# Side-chain choices in a minibinder against a fructose-specific PTS IIB subunit

How can a small protein cover a surface that mixes greasy side chains, positive charges and exposed backbone? That was the problem posed by this site on the IIB subunit of a bacterial fructose-specific phosphotransferase system (PTS). Its helices presented isoleucine, phenylalanine and methionine alongside a histidine and several lysines, with a short loop nearby. Burying nonpolar surface is generally favorable, but polar groups that lose their water need new partners.

Target sequence: MKKIVAITACPTGIAHTFMAAKALETAGKKLNYDIKVETQGATGIKNKITVQEIADADAVIFAVETKVREEERFKDKIIHKISVKEAIKNAEKAINDALAL

Starting design, a helical minibinder of 93 residues: SREHEEAEALLQAFSDRELDKLAAMVDFLIEEGFLKSEEMIVKFVARFGFEYEKYGFSDIAFKNLLMKVLGLSEREALEVMRKMDIYVRRKLQ

Here is the predicted structure of the unmutated complex.
């Protein structure tokens, strides 16, 4: 089973990061992938991805509008970087594109 | 769930401006204490889909959403919309 990890982060509020995270989670489940999405916002980091989960990931997605906190965790991974809105609108495409890298 | 899938399908059809406006509205409602849980946020977004099909991205859709999901009277919904419009304009400026 493919393993996907993603970060959503937006400086303007909670709603964009939540909507992107839910879009990615729903798309990953629909595609029968194992997906974990960490959100970063004003209230801190939620659902934090562990070093082991990063190591095991077949794809990494940053759906972000701001600098990712603790980005060094991903220094050895190929990252598919998109906007928060692109993740909301085209989450399945985002996952498939990330896996193709 | 079906409710999550319906919400996600609707959001795919929104323009960037519509997404920004919806996000600002949701942020406002969270800050004001109307949306206290993830479940309420999903319900709000999903119910917006039904109003959007009938009325488009309009004040009528938002009024109906506030009344039907949050249980507000029409008077309360209009008052919330006035405050929300100010917040949203400032945030999207």
């Amino acid at each position: 089973m493919k393993k996907i990890v993603a970060i959503t982060a937006c400086p303007t509020g909670i709603a964009h990061t939540f909507m992107a995270a839910k879009a990615l989670e729903t798309a990953g489940k629909k595609l029968n992938y194992d997906i974990k999405v960490e959100t970063q916002g004003a209230t801190g980091i939620k659902n934090k991805i562990t070093v082991q989960e990063i190591a095991d990931a077949d794809a990494v997605i940053f759906a972000v509008e701001t600098k990712v906190r603790e980005e060094e965790r991903f220094k050895d991974k190929i990252i598919h970087k998109i906007s928060v809105k692109e993740a909301i609108k085209n989450a399945e495409k985002a996952i498939n594109d990330a896996l193709a890298l | 769930s079906r409710e999550h899938e319906e919400a996600e399908a609707l959001l795919q059809a929104f323009s960037d401006r519509e997404l920004d406006k919806l996000a600002a509205m949701v942020d406002f409602l969270i800050e004001e204490g109307f949306l206290k849980s993830e479940e309420m946020i999903v319900k709000f977004v999903a119910r917006f889909g039904f109003e959007y099909e009938k009325y488009g991205f309009s004040d009528i859709a938002f009024k109906n959403l506030l009344m039907k999901v949050l249980g507000l009277s029409e008077r309360e919904a209009l008052e919330v919309m006035r405050k929300m419009d100010i917040y949203v304009r400032r945030k999207l400026q």

All structures and outcomes described here were computed predictions, and none was measured in an experiment. In each round, a script edited the parent, meaning the best design up to that point.

Round 1. D16P replaced an aspartate in binder helix 2 that lay against target K85 and formed a salt bridge with target K89. The modelled interaction got far weaker, and the parent was kept. The variant could not be placed reliably on the target. Proline removed the charge and, lacking an amide hydrogen, may also have disturbed the helix.

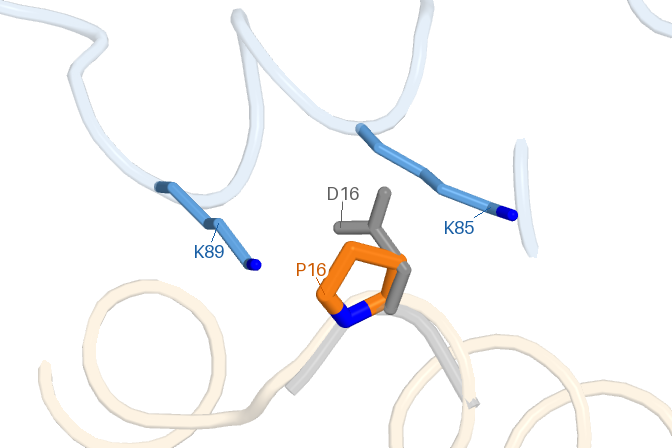
D16P overlaid on the parent's pose near target K85 and K89, with the old side chain gray, the new one orange and target residues blue. Throughout, dashed lines are the polar contacts of just the one model drawn; only those that persist from model to model count as bonds in the text.

Round 2. D27Y changed a helix 2 aspartate that touched target G13 and hydrogen-bonded to the backbone of target I14 and A15. The variant was a much poorer predicted binder and was dropped. Its position on the target was uncertain. A small carboxylate is well suited to the free backbone NH groups at the start of a helix, and a bulky tyrosine probably could not take over that role.

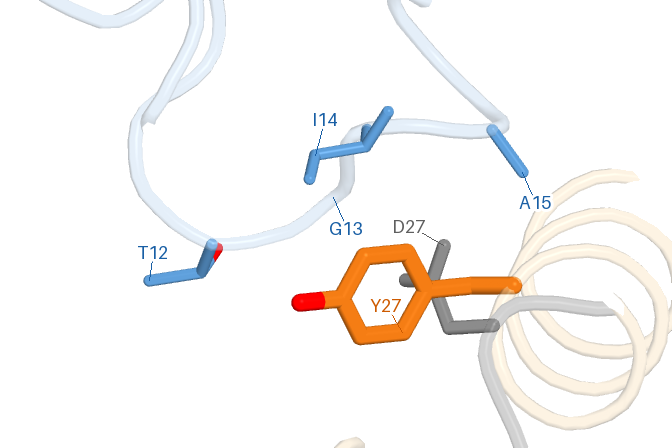
D27Y beside target T12, G13, I14 and A15.

Round 3. H4D+E38D altered two binder helices. In helix 1, H4 had only grazed target T26, while in helix 3, E38 had touched target F18 and formed a salt bridge with target K22. The pair was predicted to boost binding greatly, and the variant became the parent. D38 stayed against F18, and the salt bridge to K22 now came from D4. The lysine may have been better served from helix 1, although neither edit was tested alone.

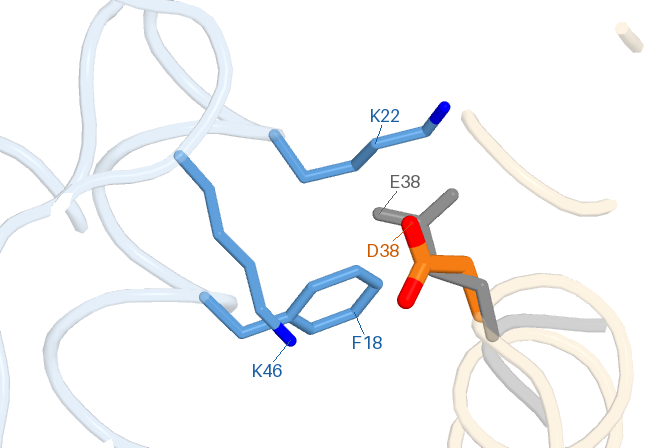
E38D with target F18, K22 and K46.

Round 4. V26E put a glutamate in binder helix 2, where valine had rested on target A15. This was expected to reduce affinity sharply, so the valine stayed. No dependable bound arrangement emerged. The likely cost was pushing a charge against a nonpolar patch, where it would lose water without gaining a partner.

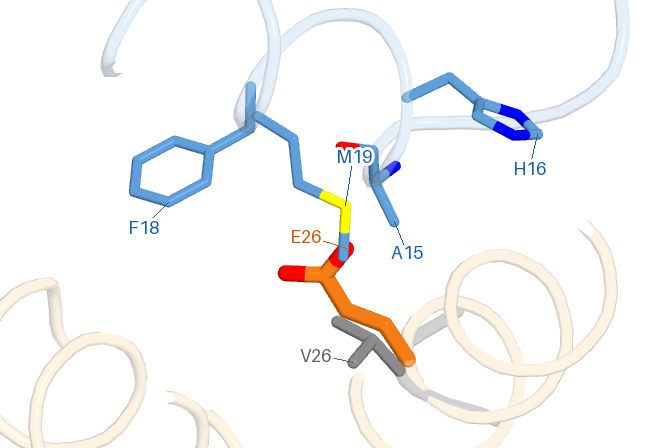
V26E superimposed on the parent's pose, with target A15, H16, F18 and M19.

Round 5. D27I returned to the binder aspartate that contacted target G13 and A15 and hydrogen-bonded to the backbone of target I14 and A15. Predicted binding diminished steeply, and the edit was discarded. The variant had no trustworthy placement. Isoleucine is smaller than tyrosine, so the two results together suggested that the missing carboxylate mattered, beyond any problem of bulk.

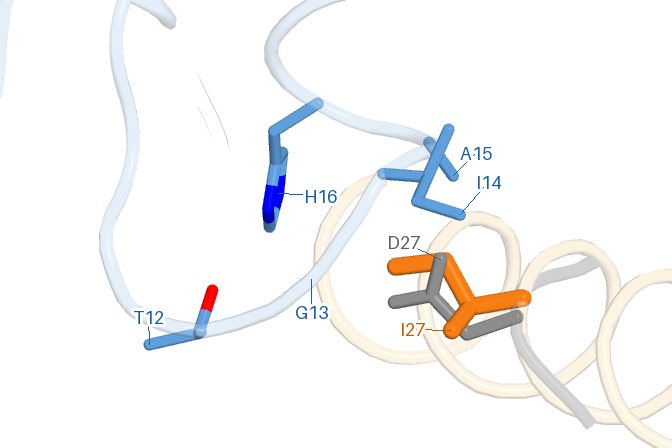
D27I laid over the parent's pose, alongside target T12, G13, I14, A15 and H16.

Round 6. F14L+D20A changed a binder loop residue whose backbone hydrogen-bonded to target K89, and a helix 2 aspartate that made a hydrogen bond to target H16 and a salt bridge to target K85. The result was a far poorer predicted binder, and the parent stood. L14 kept the backbone bond, but A20 merely brushed H16. Binder D16 picked up a salt bridge to K85, and binder A23 and V26 reached target M19, while binder E8 and Q12 lost contacts with target A23 and K89, respectively. Losing the polar bonds of D20 seemed the likelier cause, though this round alone could not separate the edits.

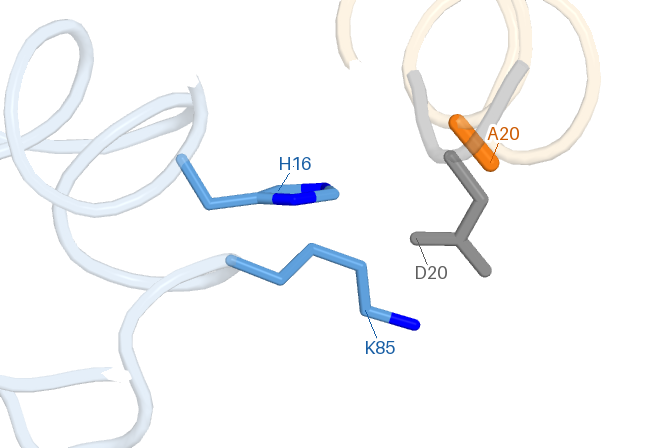
D20A next to target H16 and K85.

Round 7. F14L was made by itself, at the loop position whose backbone bonded to target K89. The modelled interaction got stronger, and the edit was carried forward. The backbone bond persisted, so the contacts did not explain the gain. The result did point to D20A as the damaging edit in round 6.

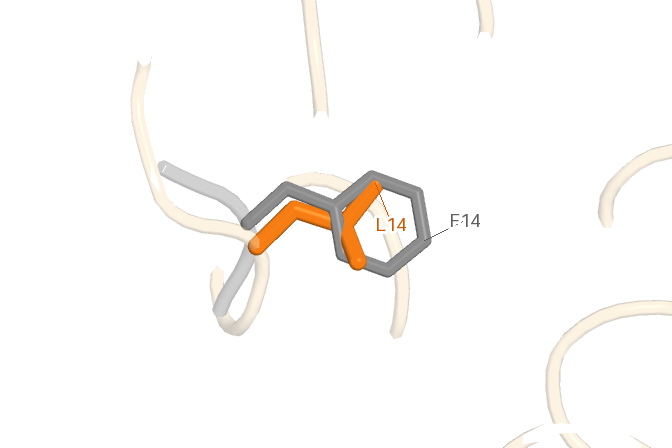
F14L, with no target residue near enough to be drawn.

Round 8. E8V replaced a helix 1 glutamate that lay against target A23 and T26 and hydrogen-bonded to the backbone of that alanine. The edit was expected to enhance affinity, and it joined the parent. Valine nestled against target K22, A23 and T26. Binder Q12 gained a hydrogen bond to the backbone of target I88, and binder D4 and A23 added contacts with target K22 and M19, respectively, although binder D16 lost its salt bridge to target K89. A compact nonpolar group probably matched the methyl groups and lysine stem here better than a charge did.

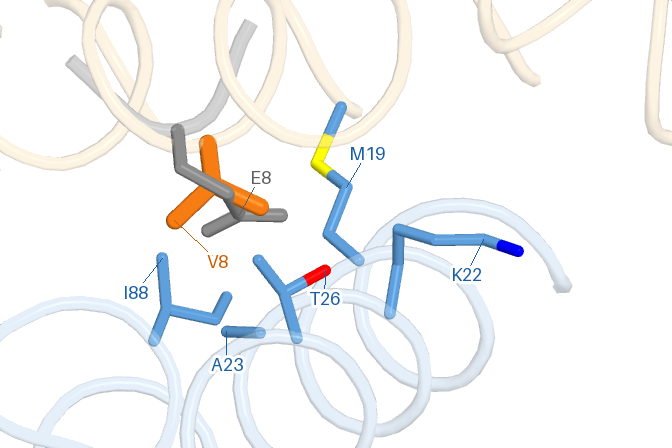
E8V among target M19, K22, A23, T26 and I88.

Round 9. V8S exchanged that valine, in contact with target K22, A23 and T26, for serine. The modelled interaction weakened, and V8 was retained. Serine made no lasting contact with the target, and the bond from binder Q12 to the target I88 backbone disappeared. It was presumably too small and polar to cover the patch.

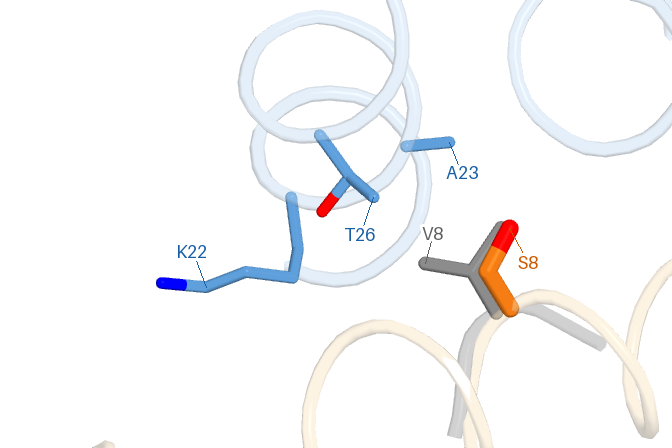
V8S facing target K22, A23 and T26.

Round 10. L19I swapped a helix 2 leucine that touched target I88 for its isomer. Predicted binding was about the same, so the parent did not change. Isoleucine reached target I88 and K89, and binder D16 gained contact with target K85, but binder Q12 lost its bond to the I88 backbone. Either branching pattern apparently supplied adequate nonpolar surface.

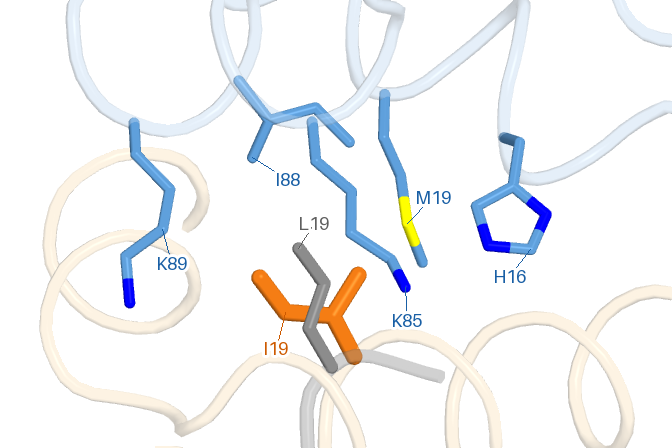
L19I with target H16, M19, K85, I88 and K89.

Round 11. L19F+K91E changed the same leucine beside target I88, together with a helix 5 lysine that lay along target T12 and hydrogen-bonded to its backbone. The combination was predicted to diminish binding and was set aside. F19 spread across target H16, M19, K85 and I88, whereas E91 hardly reached T12. Binder V26 gained contact with target M19 as binder L22 lost it, binder V8 left target T26, and binder D20 lost its hydrogen bond to H16. Crowding by the ring, loss of the lysine's bond, or both could have been responsible.

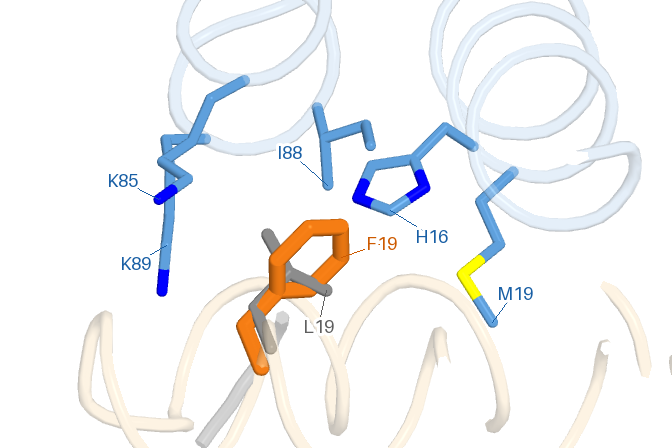
L19F shown against target H16, M19, K85, I88 and K89.

Round 12. A13W+A23F enlarged two binder alanines: A13 in helix 1 had skimmed target K89, and A23 in helix 2 had sat against target H16 and M19. This made a poorer predicted binder, and both alanines were kept. W13 found no stable partner on the target. F23 touched target A15, H16, M19 and I88, but binder V8 and L19 parted from target T26 and I88, respectively, and binder D20 again lost its bond to H16. The phenyl ring may have displaced its neighbors, though a cost from the tryptophan could not be excluded.

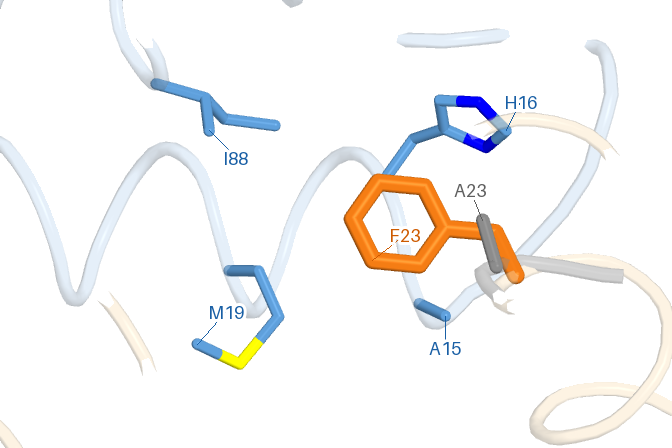
Binder edit A23F near target A15, H16, M19 and I88.

Round 13. E5K reversed the charge of a helix 1 residue that had only glancing contact with target T26. Expected affinity was essentially unchanged, and the edit was not adopted. Lysine made the same marginal contact, suggesting that this position lay too far toward the rim for its charge to matter much.

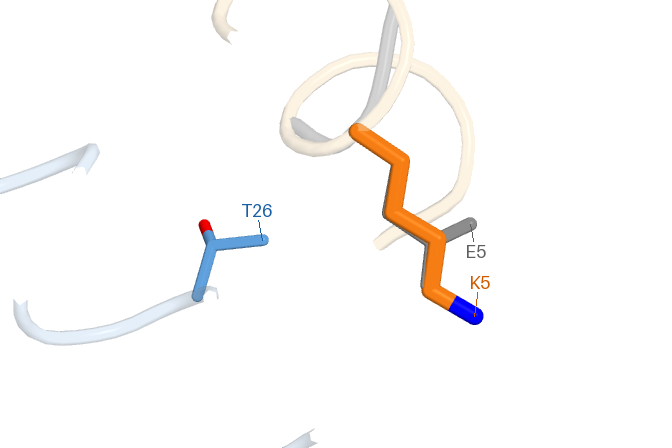
E5K and target T26.

Round 14. V45L lengthened a helix 3 side chain that scarcely reached target M19. The modelled interaction held roughly level, leaving the parent in place. Leucine did settle against the methionine, but the added contact evidently brought little net benefit.

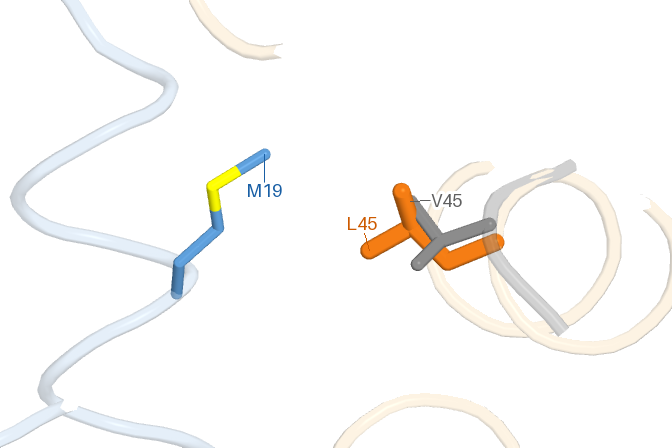
V45L beside target M19.

Round 15. L19N put a polar amide in place of the binder leucine that rested on target I88. The edit was expected to reduce affinity and was dropped. Asparagine only grazed target H16 and K89, and binder V8 lost touch with target T26. Since the similarly sized isoleucine had been tolerated, nonpolar character was probably what this position needed.

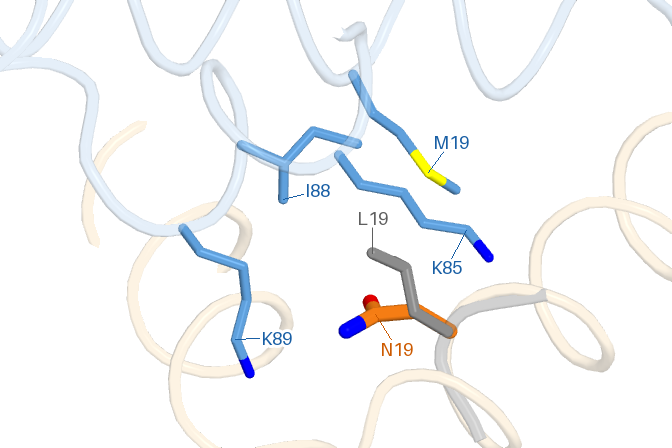
L19N with target M19, K85, I88 and K89.

Round 16. L14E+I30K introduced charges at the binder loop residue whose backbone bonded to target K89 and at a helix 2 isoleucine that leaned on target I14. The modelled interaction became much weaker, and the parent was retained. Both contacts survived, although binder K91 no longer lay snugly against target T12. So small a change in contacts did not explain so large a loss. A lysine beside the target's isoleucine may have been costly, or glutamate may have unsettled the loop, but the edits were not separated.

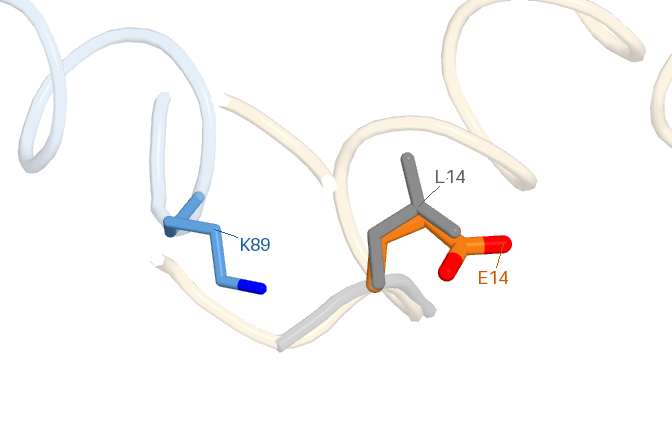
L14E near target K89.

The best design overall was the one from round 8, carrying H4D+E8V+F14L+E38D. It was a far better predicted binder than the start, and its interface was modelled with confidence.

Final sequence: SREDEEAVALLQALSDRELDKLAAMVDFLIEEGFLKSDEMIVKFVARFGFEYEKYGFSDIAFKNLLMKVLGLSEREALEVMRKMDIYVRRKLQ

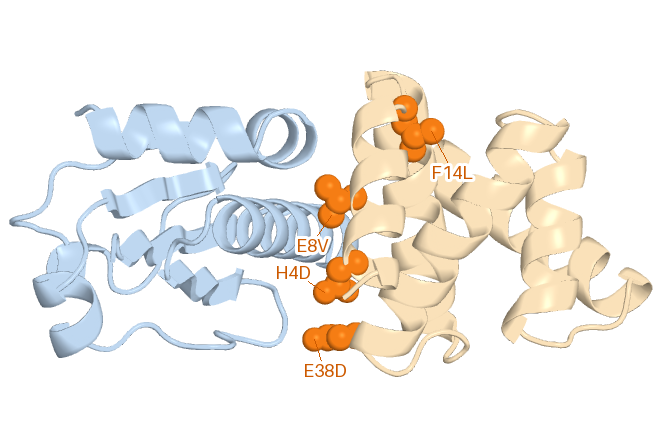
The whole final complex, with the target pale blue, the binder pale orange and the side chains that differ from the start as orange spheres.

Against this target, the predictions favored a close-fitting nonpolar face with well-placed acids. The clearest polar requirements were aspartates at binder position 27, against the backbone of target I14 and A15, and at position 20, beside target H16 and K85. Aspartates at binder positions 4 and 38 were favored as a pair, near target K22 and F18. Binder Q12 and K91 supplied further hydrogen bonds to the target backbone, though their individual worth was not tested.

For the nonpolar face, the predictions favored valine at binder position 8, leucine or isoleucine at 19, valine at 26, and leucine over phenylalanine in the loop at 14. Binder L11, L22, A23, I30, I41 and V42 completed the cover over target I14, F18, M19 and I88. The predictions argued against proline at binder position 16, replacing either D20 or D27, a charge at 26, and small polar residues at 8 or 19. Aromatic rings at 19 or 23 and charges at 14 or 30 were also suspect, although they appeared only in paired edits. Extra contact alone was not enough, and the larger side chains that reached more of the target came with losses among their neighbors.